The target is an HTH hxlR-type domain-containing protein from Bacteroidota.

Target sequence: MRHTYHDIECCAAKVALDQISGKWKPIIIFHLSAGPRRFSELWREIPRVSKKVMLEQLRQLEAATLVERTVHNGFPPEVTYHLSGKGQQLAPILQQLEQWALTHIEGVVQIS

Starting antibody Fv, numbered sequentially along each chain: VH: QVQLQQPGTDLVKPGASVKLSCKASGYTFTFLYWHWVKQRPGQGLEWIGNISLLSGTVNQNEKFKNKATLTVDKSSSTAYMHLSSLTSEDSAVYYCAITWWVIDYWGQGTTLTVSS VL: DIVMTQSQKFMSTSVGDRVSVTCKASQNVGNFLAWYQQKPGQSPKALIYSASNRHSGVPDRFTGSGSGTDFTLTISDVQSEDLTEYFCEQLASGLATFGGGTKLEIK

All structures and binding outcomes here are computed predictions, not laboratory measurements.

The first step changes light phenylalanine 32 to tyrosine, in a position lying against target Gly35, Pro36, His82 and Gln88. Predicted affinity is higher, and the mutant becomes the incumbent, the design to beat. The ring keeps all but the Gln88 contact and adds hydrogen bonds to the backbone of target Leu32 and Leu83. The hydroxyl probably anchors a ring that already fits.

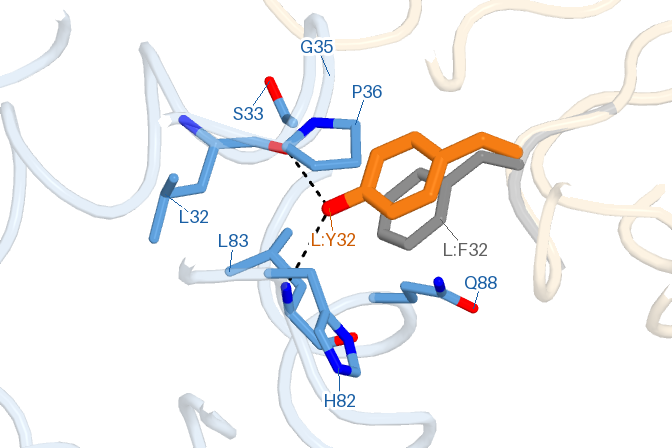
Light phenylalanine 32 (old side chain, gray) to tyrosine (new, orange), with target residues including Leu32, Pro36 and Leu83 in blue. In every panel, a dashed line is a polar contact in that particular model; a bond that most other predictions lack is treated as absent in the text.

The next step combines heavy threonine 28 to valine, at a position without steady contact, with light tyrosine 32 to histidine, replacing that hydrogen-bonded ring. The predicted effect is strongly negative, and no reliable binding arrangement emerges. Histidine may be too short to reach the backbone, but either mutation could be responsible.

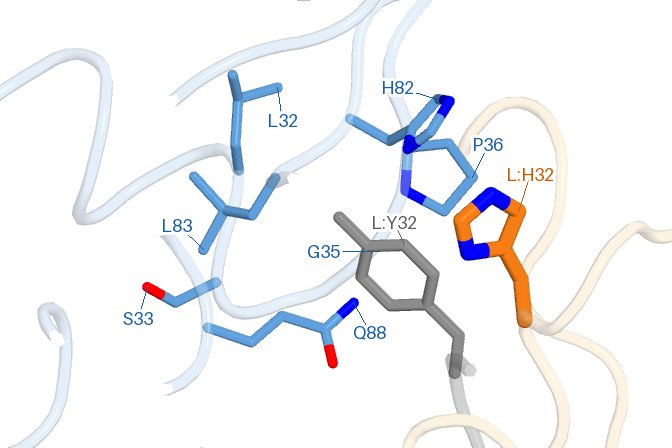
Light tyrosine 32 to histidine, beside target Leu32, Pro36, His82 and Leu83.

Heavy leucine 53 to threonine alters a CDR-H2 residue with no lasting target contact. Predicted affinity is essentially unchanged, so the incumbent stays. Threonine also stays clear of the target, and small contact gains and losses elsewhere apparently cancel.

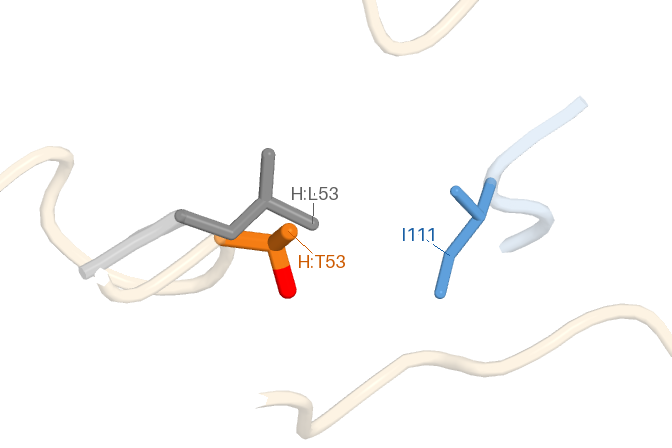
Heavy leucine 53 to threonine, shown with target Ile111.

Heavy threonine 30 to leucine comes with heavy leucine 54 to alanine. The threonine grazes target Glu98, while the leucine rests on target Pro47. The modelled interface deteriorates sharply, leaving the antibody's placement uncertain. Lost polarity at 30 or lost packing at 54 could explain this.

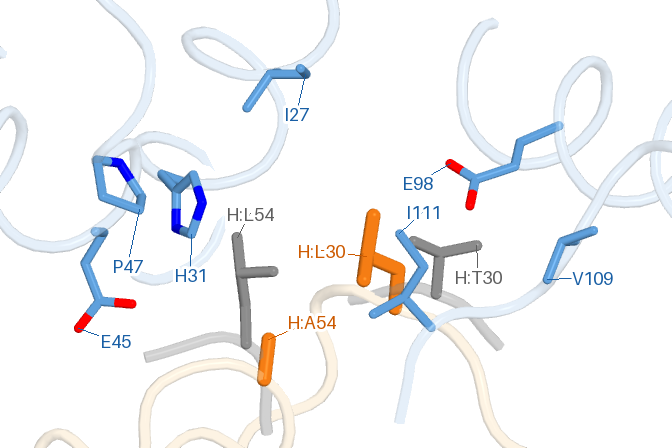
Heavy threonine 30 to leucine and leucine 54 to alanine, with target Pro47 and Glu98.

Light tyrosine 49 to leucine replaces a framework ring lying on target Pro92, and light serine 50 to aspartate replaces a residue brushing target Gln88. Predicted affinity is far lower, with no dependable model of the complex. Aromatic rings pack well on proline and carboxylates are costly to bury, so both mutations are suspect.

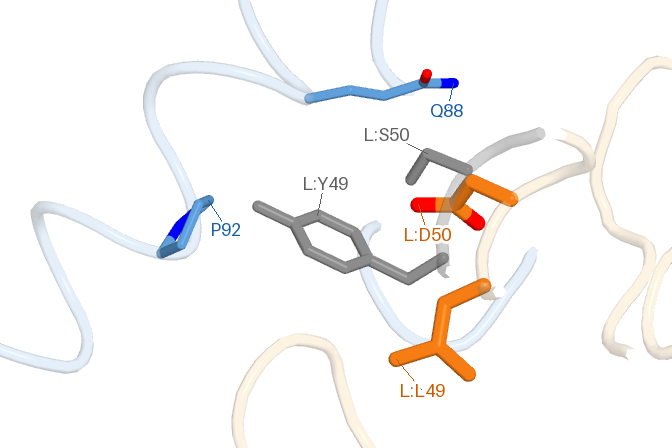
Light tyrosine 49 to leucine and serine 50 to aspartate, near target Gln88 and Pro92.

Heavy threonine 28 to isoleucine acts alone on a CDR-H1 residue that lacks steady contact in the incumbent. The predicted effect is severely negative, and the binding orientation is unresolved. Contacts do not explain this. Since the earlier valine also lacks a hydroxyl, threonine's polar group may support the loop.

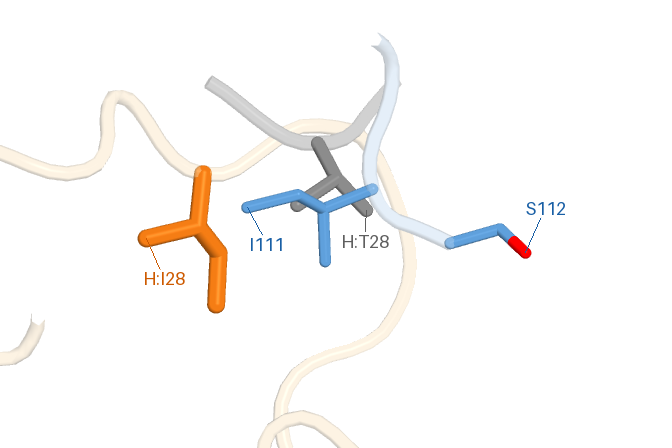
Heavy threonine 28 to isoleucine, near target Ile111 and Ser112.

Heavy threonine 28 to isoleucine now accompanies heavy tryptophan 100 to tyrosine. This CDR-H3 tryptophan covers target Gln95, Glu98 and Gln99 and hydrogen-bonds to Glu98. Predicted affinity is again much lower, without a trustworthy arrangement. The isoleucine does that by itself, so tyrosine cannot be judged.

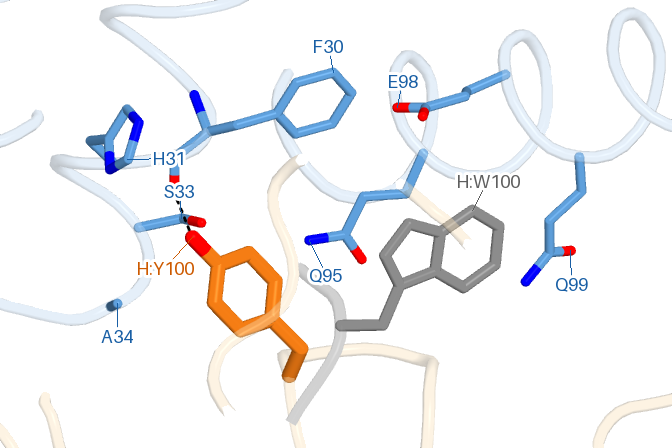
Heavy tryptophan 100 to tyrosine, with target Gln95, Glu98 and Gln99.

Light glycine 30 to tyrosine places a ring at a CDR-L1 position with no regular contact. The modelled interface improves, and the mutation is retained. Tyrosine hydrogen-bonds to target Thr70 and packs against His82, while the backbone of heavy Trp101 gains a hydrogen bond to target Ser33. The ring probably helps by reaching unused strand surface.

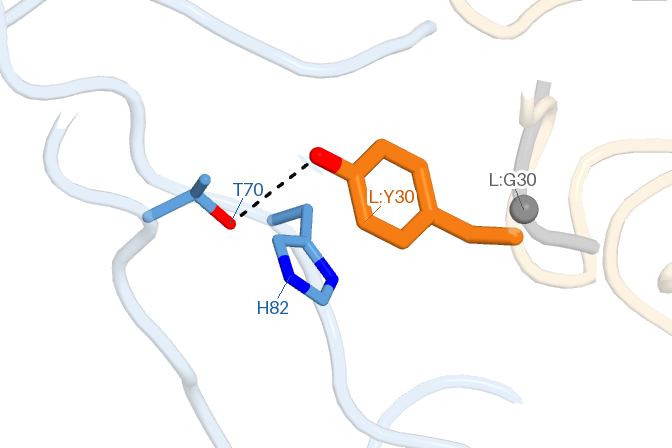
Light glycine 30 to tyrosine, beside target Thr70 and His82.

Light alanine 92 to glycine removes a methyl group that just reaches target Pro36. The predicted effect is neutral, and alanine stays. Glycine makes a similarly faint contact, suggesting that the methyl contributes little.

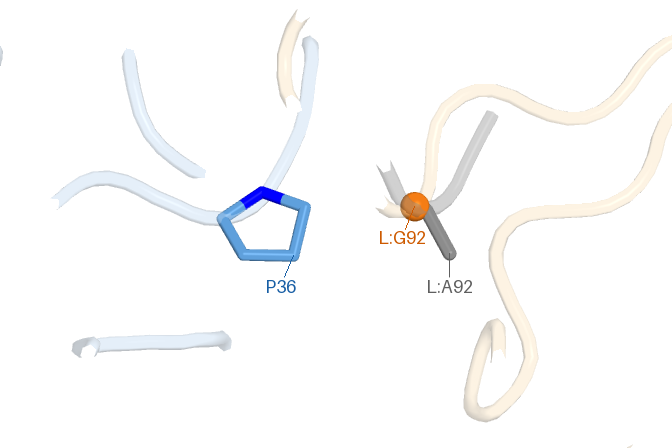
Light alanine 92 to glycine, beside target Pro36.

Heavy leucine 32 to valine is paired with heavy valine 102 to glycine; the original residues skim target Phe30 and Gln95, respectively. The predicted effect is positive, and both enter the incumbent. Heavy Val32 remains peripheral, but the Gly102 backbone hydrogen-bonds to target Ser33. Light Asn31 gains a bond to target Gln88, while heavy Tyr33 and Ser52 lose theirs to target Glu45. Glycine may let CDR-H3 approach more closely, although neither mutation is tested alone.

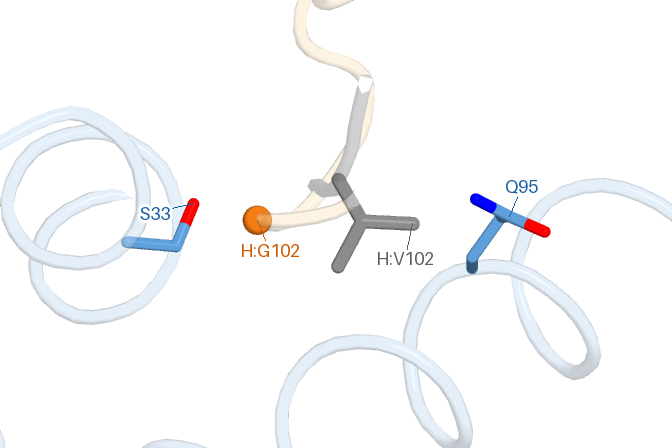
Heavy valine 102 to glycine, with target Ser33 and Gln95.

Heavy phenylalanine 31 to isoleucine comes with heavy threonine 57 to valine. The phenylalanine contacts target Ile27, Phe30 and Glu98, and the threonine contacts target Glu45. Predicted affinity is higher, making this the incumbent. Ile31 keeps only Phe30, while Val57 lies against both Arg44 and Glu45. Heavy Tyr27 also gains a hydrogen bond to target Gln99 and packs on Leu102. CDR-H1 may be better seated, but the credit cannot be divided.

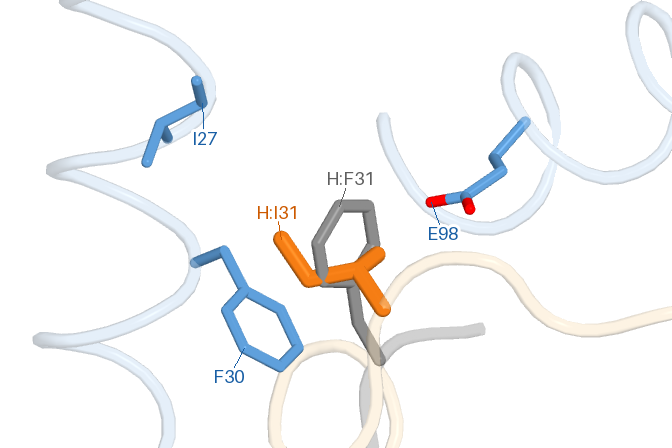
Heavy phenylalanine 31 to isoleucine, with target Ile27, Phe30 and Glu98.

Heavy tryptophan 100 to histidine joins light alanine 92 to glycine. The tryptophan spans target Gln95, Glu98, Gln99 and Leu102, and the alanine sits against target Pro36. The modelled interface deteriorates, so both are discarded. Histidine hydrogen-bonds to Gln95 and Glu98 but packs only on Gln95, and glycine merely brushes Pro36. Given glycine's earlier neutrality, lost tryptophan surface is the likelier cause.

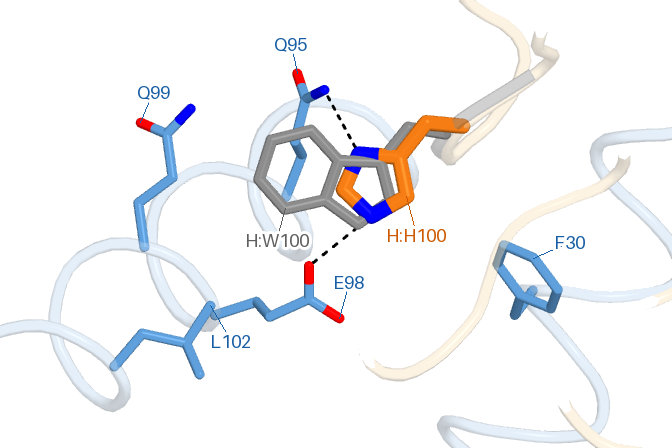
Heavy tryptophan 100 to histidine, with target Gln95, Glu98, Gln99 and Leu102.

In CDR-L3, light leucine 91 to tyrosine accompanies light glycine 94 to proline. The leucine grazes target Ala34, Gly35 and Pro36, and the glycine has no stable contact. Predicted affinity is lower, and the incumbent stands. Tyrosine adds only a faint touch on target Ser33, and proline one on Glu41. Contacts offer no clear explanation, though proline could strain the loop.

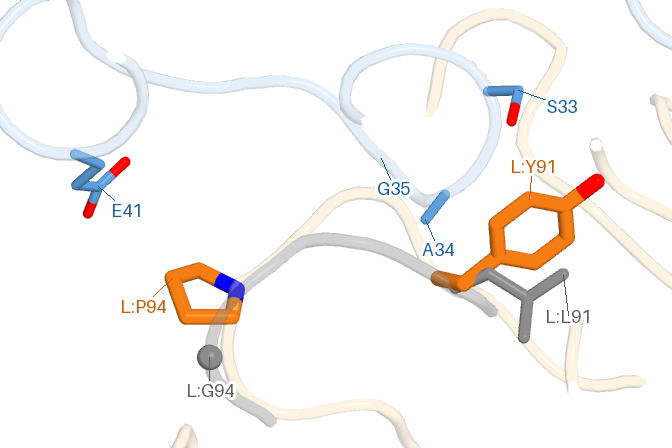
Light leucine 91 to tyrosine and glycine 94 to proline, near target Ala34, Gly35 and Glu41.

Heavy leucine 54 to aspartate is combined with light alanine 92 to glycine. The leucine now lightly touches target Ile27 and His31, and the alanine still meets Pro36. Predicted affinity hardly moves, and neither is adopted. Aspartate makes no steady contact, glycine loosens from Pro36, and heavy Ser52 regains its bond to target Glu45. Both positions appear marginal in this incumbent.

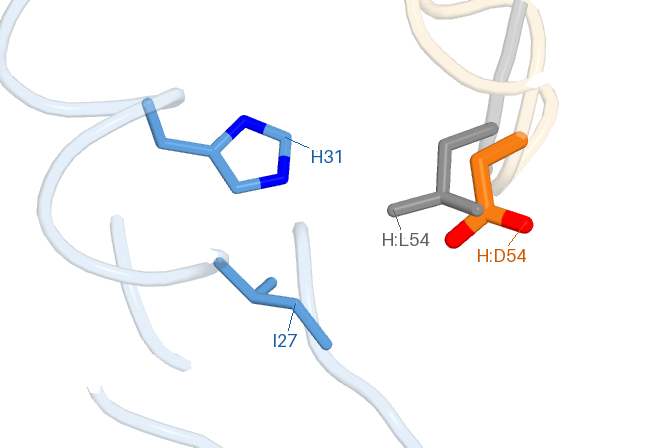
Heavy leucine 54 to aspartate, with target Ile27 and His31.

Heavy threonine 30 to alanine comes with light leucine 91 to valine. The threonine now hydrogen-bonds to target Glu98 and contacts Val109 and Ser112, while the leucine skims target Ala34 through Pro36. The predicted effect is negative, and the pair is rejected. Valine preserves the faint contacts, but alanine loses the bond and the packing, and heavy Trp100 slips off target Leu102. Losing the hydroxyl plausibly matters, as it may have with leucine at heavy 30, though neither case isolates it.

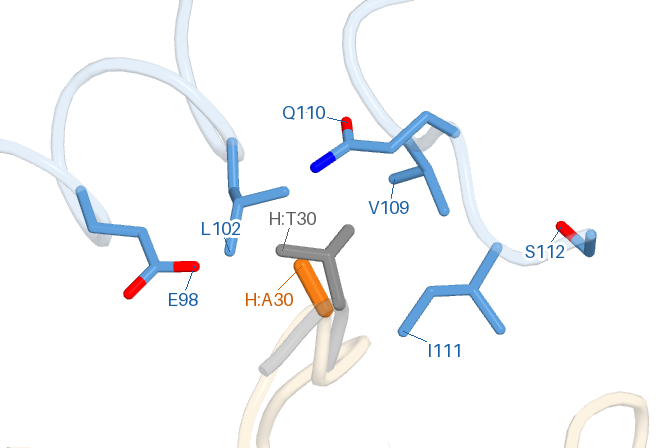
Heavy threonine 30 to alanine, with target Glu98, Val109 and Ser112.

The best design overall carries light Tyr30 and Tyr32 with heavy Ile31, Val32, Val57 and Gly102. Its predicted affinity is far higher than the starting antibody's, and its interface is modelled with confidence.

Final sequence: VH: QVQLQQPGTDLVKPGASVKLSCKASGYTFTIVYWHWVKQRPGQGLEWIGNISLLSGVVNQNEKFKNKATLTVDKSSSTAYMHLSSLTSEDSAVYYCAITWWGIDYWGQGTTLTVSS VL: DIVMTQSQKFMSTSVGDRVSVTCKASQNVYNYLAWYQQKPGQSPKALIYSASNRHSGVPDRFTGSGSGTDFTLTISDVQSEDLTEYFCEQLASGLATFGGGTKLEIK

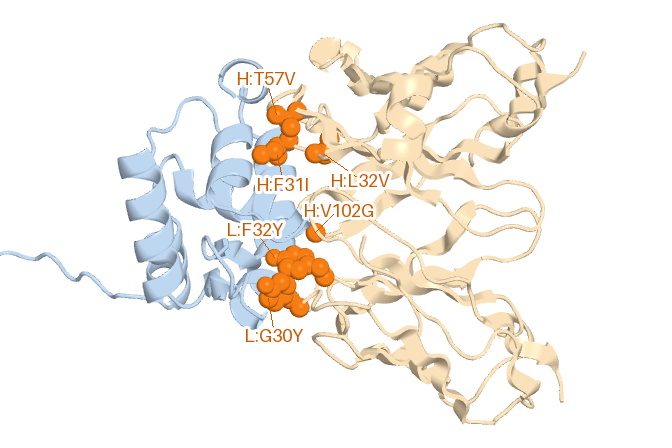
The final complex, with the target pale blue, the binder pale orange and side chains that differ from the start as orange spheres.

The predictions favor large aromatics against this target's helices: heavy Trp100 across Gln95 to Leu102, and heavy Trp101 against Pro26, Ile29, Phe30 and Leu94, with a hydrogen bond to Glu98. They also favor tyrosines that both pack and hydrogen-bond: light 32 at the target's Leu32 and Leu83 backbone, light 30 at Thr70 and His82, heavy 27 at Gln99, and heavy 33 at His31, Arg37 and Glu45. Glycine at heavy 102 and compact aliphatic residues at heavy 31, 32 and 57 are supported as the pairs in which they arrive.

The clearest thing to avoid is isoleucine in place of heavy Thr28. Paired mutations also caution against removing the hydroxyl of heavy Thr30, shrinking heavy Trp100, or altering light Tyr32, Tyr49, Ser50, Leu91 or Gly94. Changes at heavy 53 and light 92 offer little predicted gain.